# Redesigning a minibinder for a carboxymuconolactone decarboxylase family protein

The target was a carboxymuconolactone decarboxylase family protein from Phascolarctobacterium, possibly a single domain of it.

Target sequence: RDILNRQERELATVGTLAGIGNVNAQLTSHMRVSMNTGISAEQLQETVRLLDKKAGPATGSNAQRVLDSLLLQK

Starting minibinder, 78 residues: MSLEERIERRGKPNKVAVRHLDKFQQATSREELIELLEELIEVLEEEKKKAKDPEERRALEGIESAVKVILELLKERQ

Here is the predicted structure of the unmutated complex.
């Protein structure tokens, strides 16, 4: 019915890149795109927290490091 | 110079997961995106059954677990 919004596509992309784990440049880029489409830093932080809990600490730690780097650029 | 060449220059992201990234960007409905995520999980399960290397199995499990987190988030946002 409604067209899938860009935020949801980017969230799927961010989560999958985080799971792959060795593509930090792409993960950084898509986290940035996610925020440009309207996803809040808080939403990204919650997503990273869930990845840390459910996808494993290596995945979560890496994703958290990338997110922290993006947020510090402000 | 590639940013990822510092550690695993010849290593690539899992082809299955990367192929689905392209499909995610082409999805036109939430239902289609959910179906793509479910399909990716099924393919990752098959790849885990074929994996001979413990590190490969662990990598595939990591991808699958992350995809499941996203799928759960999308279903909650309906």
């Amino acid at each position: 019915r409604d067209i899938l919004n860009r935020q949801e596509r980017e969230l799927a992309t961010v989560g999958t890149l985080a799971g792959i784990g060795n593509v930090n440049a792409q993960l950084t880029s898509h986290m940035r795109v996610s925020m440009n489409t309207g996803i809040s830093a808080e939403q990204l932080q919650e997503t990273v927290r869930l990845l840390d809990k459910k996808a494993g600490p290596a995945t979560g730690s890496n994703a958290q490091r990338v997110l922290d780097s993006l947020l510090l650029q402000k | 110079m590639s940013l990822e060449e510092r550690i695993e220059r010849r290593g690539k992201p899992n082809k299955v997961a990367v192929r689905h990234l392209d499909k995610f960007q082409q999805a036109t409905s939430r239902e289609e995106l959910i179906e793509l995520l479910e399909e990716l999980i099924e393919v990752l399960e098959e790849e885990k059954k074929k994996a001979k290397d413990p590190e490969e199995r662990r990598a595939l499990e990591g991808i699958e677990s992350a995809v499941k987190v996203i799928l759960e988030l999308l279903k909650e946002r309906q």

The target's site was almost entirely helical. A largely polar stretch, including N5, Q7, E8, R9 and E10, led into small or nonpolar residues from L11 to I20. A second surface included T47, L50, L51, K54 and A55. The binder met this site mainly through helices 2, 3 and 4.

All structures and outcomes described here are predictions from a structural model, unverified by experiment. Each round applied one or two replacements to the baseline, the best design up to that point.

## Round 1: F24→M + V69→F

F24→M + V69→F likely disfavored complex formation, and by a wide margin. In binder helix 2, methionine kept the contact with target A12. In helix 4, phenylalanine reached target L50 as well as L51 and K54, but binder L73 lost L50, I70 lost target L11, and L33 lost target E8. The ring may have displaced its neighbors, although the effects of the two replacements could not be separated. The starting design remained the baseline.

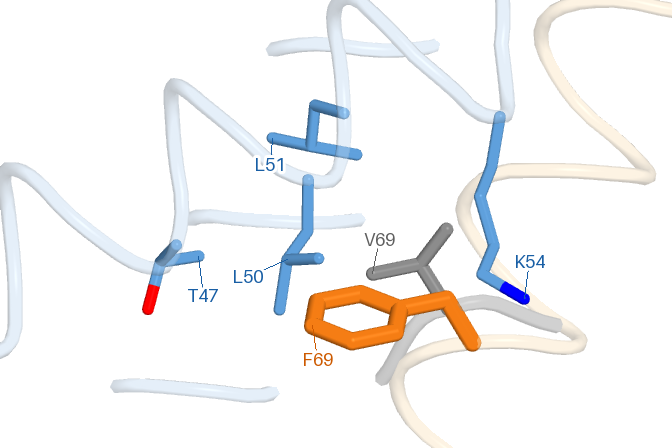
V69→F beside target T47, L50, L51 and K54, with the old side chain gray, the new one orange and target residues blue. In every panel, a dashed line is a polar contact in that particular model; a bond that most other predictions lack is treated as absent in the text.

## Round 2: L21→I + A27→S

The L21→I + A27→S variant was predicted to bind more strongly than the baseline. Isoleucine in helix 2 lay against target T13, T16 and L17, just as leucine had. In the following loop, serine only grazed target R9, with which alanine had formed a backbone hydrogen bond. These contacts did not explain the gain. Both replacements were carried forward.

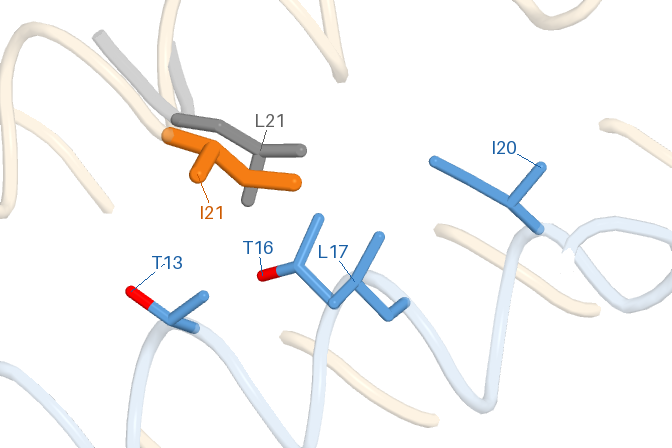
L21→I beside target T13, T16, L17 and I20.

## Round 3: G62→T

G62→T was a predicted winner for binding the target. Glycine in helix 4 had scarcely reached target G19, whereas threonine rested against it. Facing glycines can leave a gap, which a small side chain plausibly filled. Farther along the helix, binder L73 gained contact with target L11, and binder R77 hydrogen-bonded to target Q7. T62 entered the baseline.

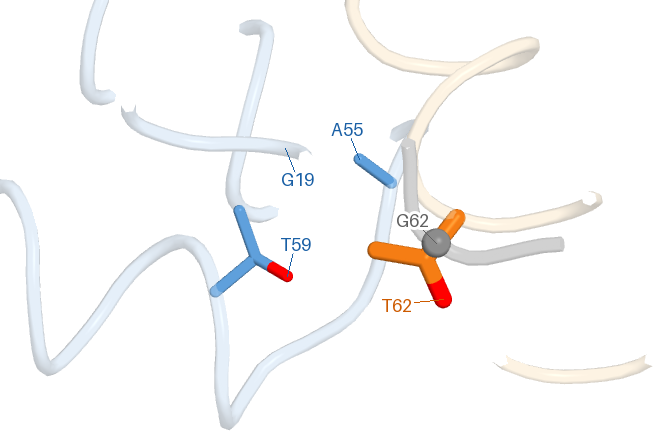
G62→T beside target G19, A55 and T59.

## Round 4: S65→A

S65→A likely left complex formation about unchanged. Either residue at this helix 4 position sat against target A55. Alanine is serine without the hydroxyl, so that group apparently contributed little opposite the target's methyl side chain. The baseline kept S65.

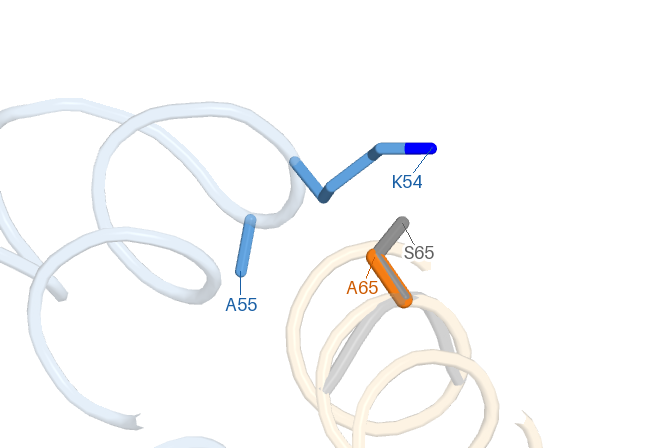
S65→A beside target K54 and A55.

## Round 5: Q25→Y + S27→T

The Q25→Y + S27→T variant was expected to bind less strongly than the baseline. Tyrosine in helix 2 preserved glutamine's hydrogen bonds to target E10 and T13 and added another to H30, but lost the backbone bond to R9. Threonine in the loop formed backbone hydrogen bonds with target N5 and R9, while binder S29 lost its own to N5. The new bonds did not add up to a better design, and the pair was dropped.

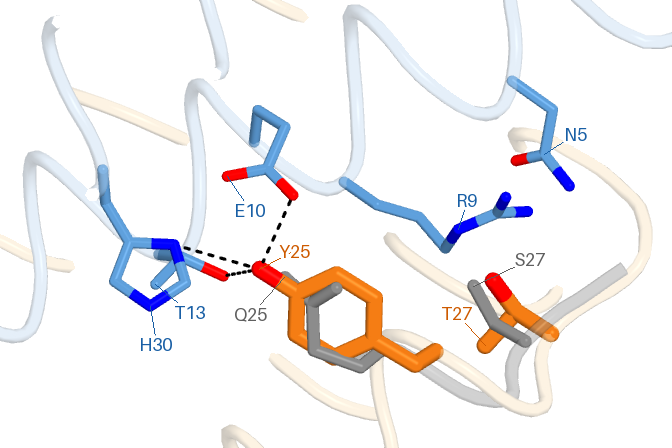
Q25→Y + S27→T beside target N5, R9, E10, T13 and H30.

## Round 6: A66→I + R77→S

A66→I + R77→S was a heavy loser for predicted binding. The variant could not be placed reliably on the target, so only the old contacts offered clues. In helix 4, A66 had lightly touched target G15, G19, L51 and A55, where isoleucine may not have fitted. Binder R77 had formed a hydrogen bond with target Q7 and a salt bridge with E8, the latter impossible for uncharged serine. Either replacement could have been responsible, and neither was kept.

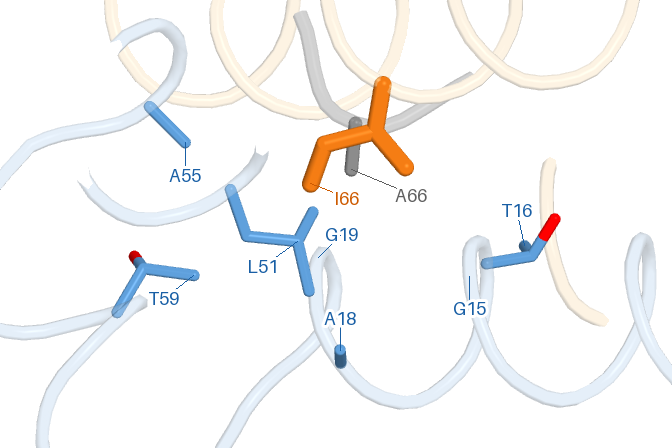
A66→I beside target G15, G19, L51, A55 and neighboring residues.

## Round 7: L73→I

L73→I likely had little effect on complex formation. Isoleucine in helix 4 retained leucine's contacts with target T47 and L50 but gave up L11. This position appeared to tolerate a differently branched hydrophobic side chain of the same size. L73 stayed in the baseline.

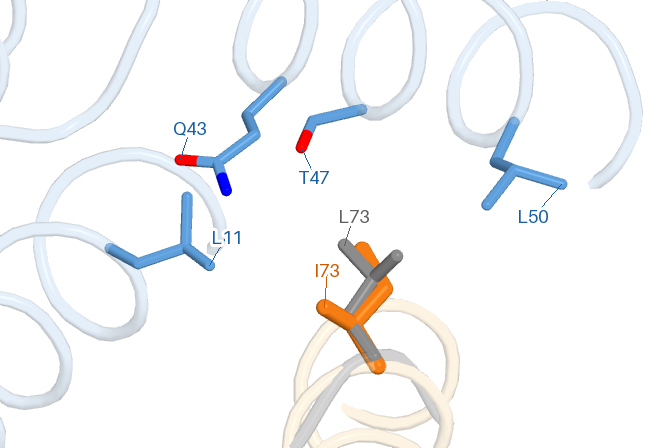
L73→I beside target L11, Q43, T47 and L50.

## Round 8: L3→V + S29→G

The L3→V + S29→G variant was predicted to bind about as strongly as the baseline. Position 3, in helix 1, made no consistent target contact with either side chain. At loop position 29, glycine preserved the hydrogen bond to target N5, as might be expected of an interaction made through the backbone. The baseline was unchanged.

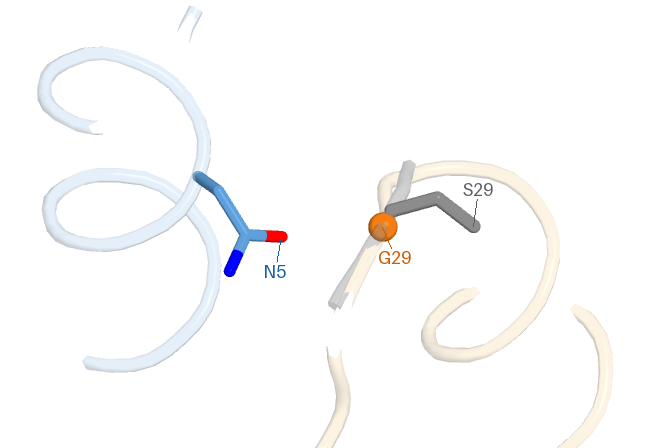
S29→G beside target N5.

## Round 9: A66→V + L74→A

A66→V + L74→A lost heavily in predicted binding. Valine pressed against target G15, G19 and L51, which alanine had only brushed, while shortening binder L74 removed its contact with target E8. Between these helix 4 positions, I70 and L73 lost target L11, and L73 also lost T47, although binder N14 gained target I20.

As in round 6, extra bulk at position 66 may have propped the helix away from the target, but both rounds included a second replacement. The pair was discarded.

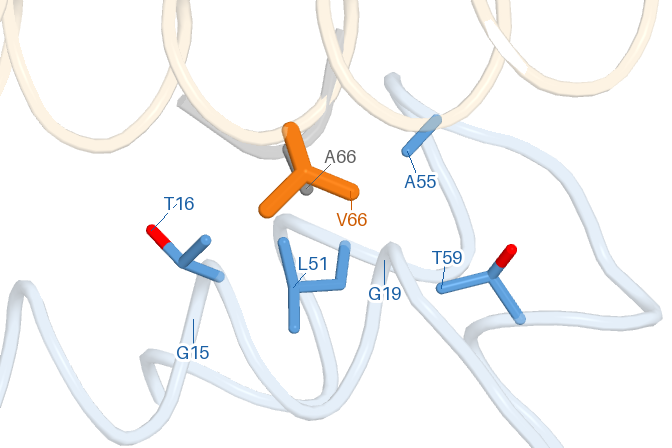
A66→V beside target G15, T16, G19, L51, A55 and T59.

## Round 10: S27→E + S65→F

S27→E + S65→F likely disfavored complex formation. Glutamate in the loop only skimmed target R9, forming no salt bridge despite their opposite charges. Phenylalanine in helix 4 reached target K54 as well as A55. Backbone hydrogen bonds shifted: binder F24 and Q26 bonded to target R9, and binder T28 replaced S29 as the partner of target N5. Binder I21 also lost target T13. This rearrangement may have outweighed the added packing, and neither replacement was retained.

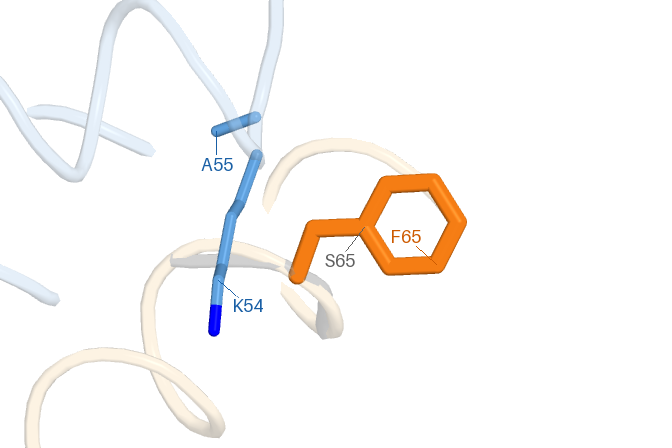
S65→F beside target K54 and A55.

## Round 11: S27→Y + L40→H

The S27→Y + L40→H variant was computed to bind far less strongly than the baseline. Tyrosine made only glancing contact with target R9, and histidine, like leucine before it, hardly reached target T16. The losses lay elsewhere, as binder I21, Q25 and S29 gave up their interactions with target T13, E10 and N5, respectively. A bulky loop residue or a polar one in helix 3 may have disturbed the binder's local shape. The baseline stood.

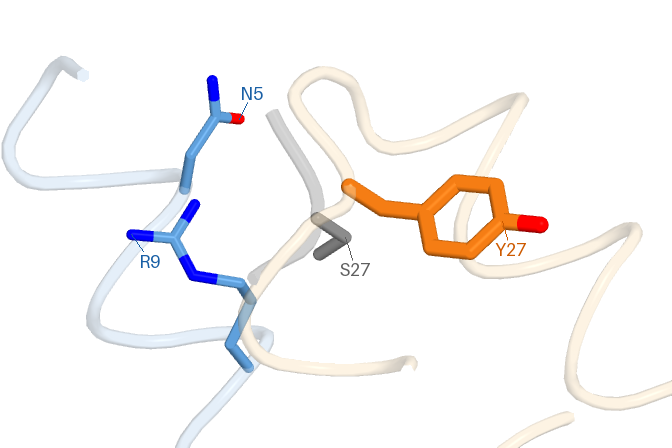
S27→Y beside target N5 and R9.

## Round 12: F24→N

F24→N was a predicted loser for binding the target. The phenyl ring in helix 2 had covered target A12 and T16, which the smaller, polar asparagine scarcely reached. Binder L73 also lost target L11, and binder R77 lost its hydrogen bond to target Q7. The methyl groups of A12 and T16 seemed to need a sizable nonpolar partner, and F24 was kept.

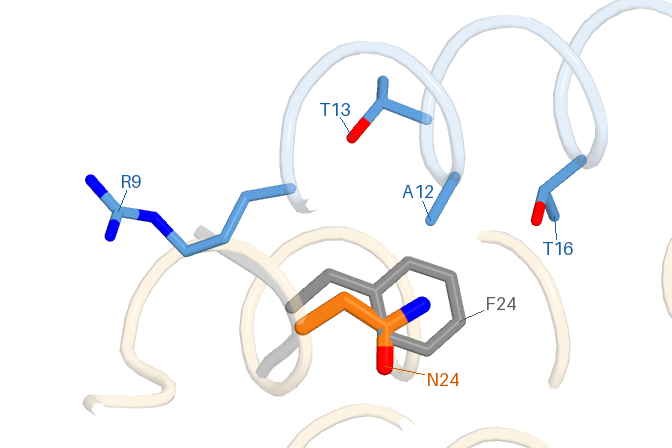
F24→N beside target R9, A12, T13 and T16.

## Round 13: I21→Y

I21→Y likely disfavored complex formation severely. Tyrosine kept contact with target T13 and L17 and hydrogen-bonded to H30, but no longer lay against T16. This patch opposite helix 2 apparently suited a compact aliphatic side chain better than a long aromatic one, even with the added hydrogen bond. I21 remained.

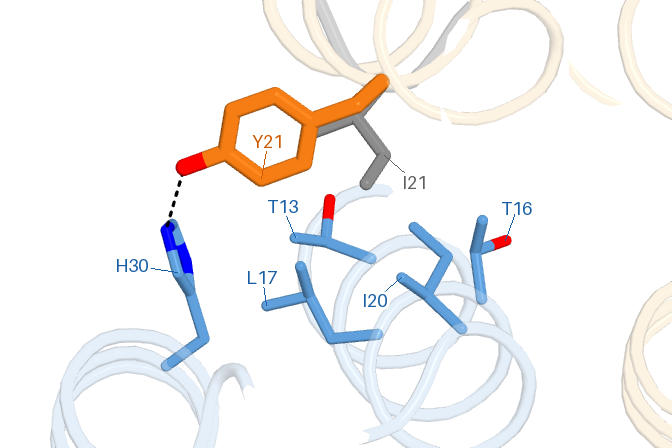
I21→Y beside target T13, T16, L17, I20 and H30.

## Round 14: R30→S + L74→V

The R30→S + L74→V variant was predicted to bind more strongly than the baseline. Both positions faced target E8. In helix 3, serine offered it a hydrogen bond in place of arginine's salt bridge and packing, while in helix 4 valine maintained leucine's contact. Binder R77 now also rested against E8, and binder Q78 hydrogen-bonded to it, although binder E72 lost its salt bridge with target K54.

The shorter side chains may have let the binder's C-terminal end settle around the glutamate. Neither could be credited alone, and both joined the baseline.

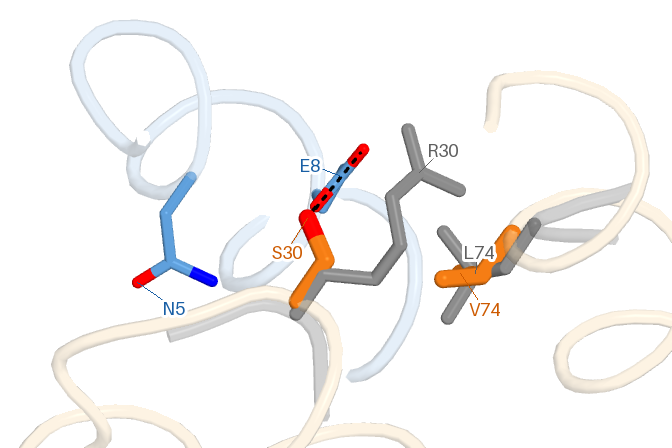
R30→S + L74→V beside target N5 and E8.

## Round 15: Q25→R + L33→Y

Q25→R + L33→Y was a loser for modelled binding, by a large margin. Arginine forfeited glutamine's hydrogen bonds to target R9, E10 and T13 and brought a positive charge near R9. In helix 3, tyrosine left target A12 to lie along N5, E8 and R9, hydrogen-bonding to E8. Binder I21 lost target T13. Both polar pairing and nonpolar fit seemed to suffer, and the pair was rejected.

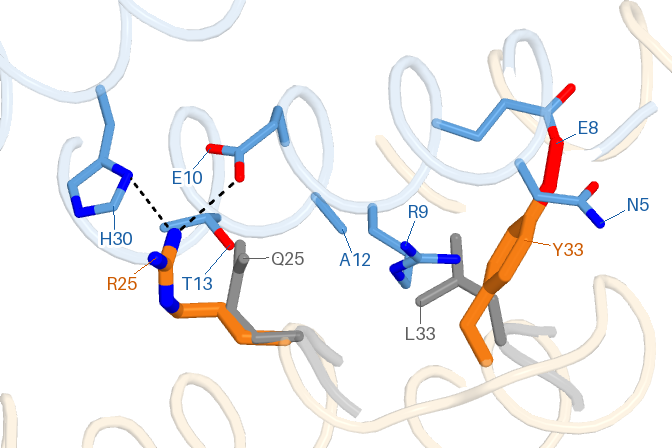
Q25→R + L33→Y beside target N5, E8, R9, E10, A12, T13 and H30.

## Round 16: N14→R

N14→R likely left complex formation essentially unaffected. From a binder loop, the longer arginine lay against target I20, which asparagine had only grazed. The added contact brought no evident benefit, perhaps because holding a flexible side chain still has its own cost. The baseline kept N14.

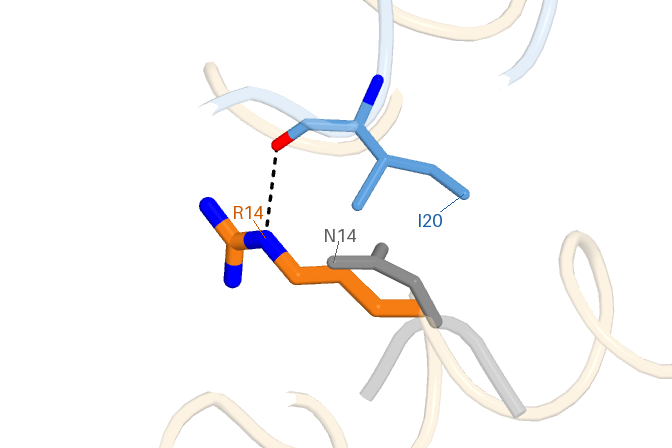
N14→R beside target I20.

## Round 17: L33→Y

The L33→Y variant was expected to bind less strongly than the baseline. Tyrosine again exchanged target A12 for N5 and R9, and binder I21 again lost target T13. Binder T28 and S30 gained backbone bonds to target N5, but binder Q25 traded its backbone bond with R9 for packing, and binder R77 no longer rested against target E8.

The ring was probably a poor fit for leucine's place. The milder setback than in round 15 suggested that Q25→R had done additional harm there. L33 was retained.

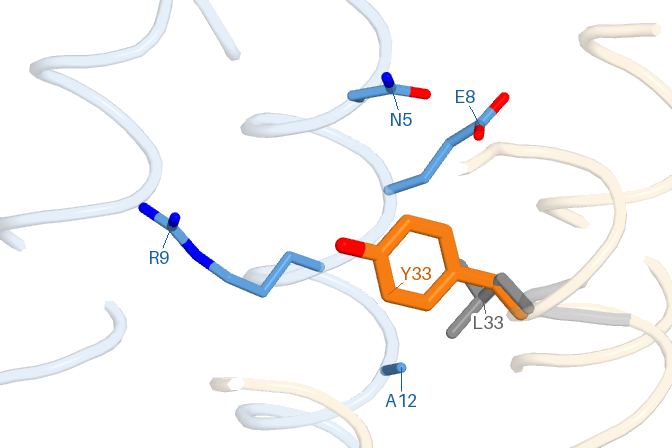
L33→Y beside target N5, E8, R9 and A12.

## Round 18: L33→F + L73→G

L33→F + L73→G was a heavy loser for predicted binding. Phenylalanine kept target E8 and A12 and added R9, while glycine gave up all of L73's packing against target L11, T47 and L50. Binder V69 lost target L51, and binder Q25 and S30 lost hydrogen bonds to target R9 and E8, respectively. Glycine removes hydrophobic surface and tends to destabilize helices, but the ring at position 33 may have shared the blame. Neither replacement was adopted.

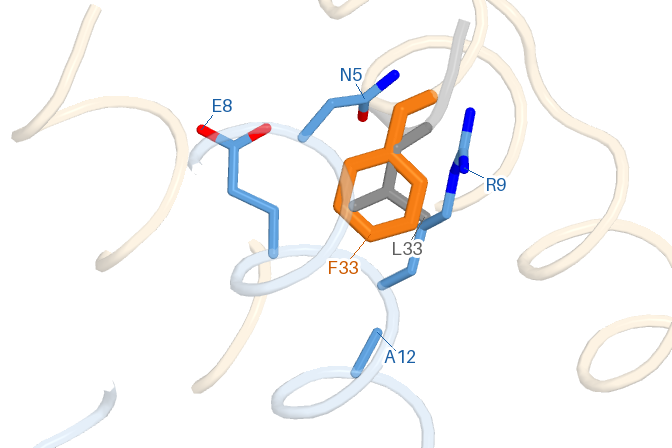
L33→F beside target N5, E8, R9 and A12.

## The final design

The best design was the baseline established in round 14. It carried L21→I + A27→S + R30→S + G62→T + L74→V and was predicted to bind far better than the starting design, with a confidently modelled interface.

Final sequence: MSLEERIERRGKPNKVAVRHIDKFQQSTSSEELIELLEELIEVLEEEKKKAKDPEERRALETIESAVKVILELVKERQ

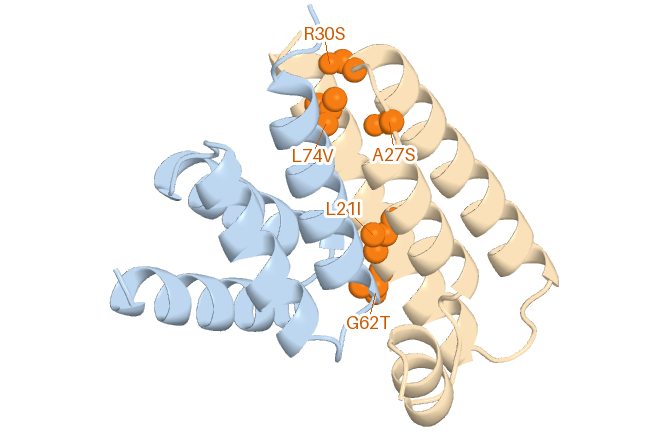
The final complex, with the target pale blue, the binder pale orange and side chains that differ from the start shown as orange spheres.

## What this target wants from a binder

The predictions favored a nonpolar face fitted closely to target L11 through I20. On the binder, this meant a compact aliphatic residue at 21, a large hydrophobic one at 24 and leucine at 33, supported by A17, I63 and I70. Threonine at 62 was preferred to glycine opposite target G19, the only gain traced to a single replacement. Binder V69 and L73 covered the surface around target L50, with isoleucine tolerated at 73.

At the polar end, the predictions favored glutamine at binder position 25, bonded to target R9, E10 and T13, and a loop with small residues at 27 and 29, which in the final model made backbone bonds to target R9 and N5. Target E8 was best served by binder S30 and V74 together, alongside R77 and Q78.

The predictions argued against tyrosine at binder positions 21 or 33 and asparagine at 24. On the weaker evidence of paired replacements, they also discouraged larger residues at 25, 27, 66 and 69, histidine at 40, and stripping back 73, 74 or 77 to glycine, alanine or serine, respectively. Added contacts often came at the expense of existing ones, and the favored designs arose from small or medium side chains that preserved the surrounding fit.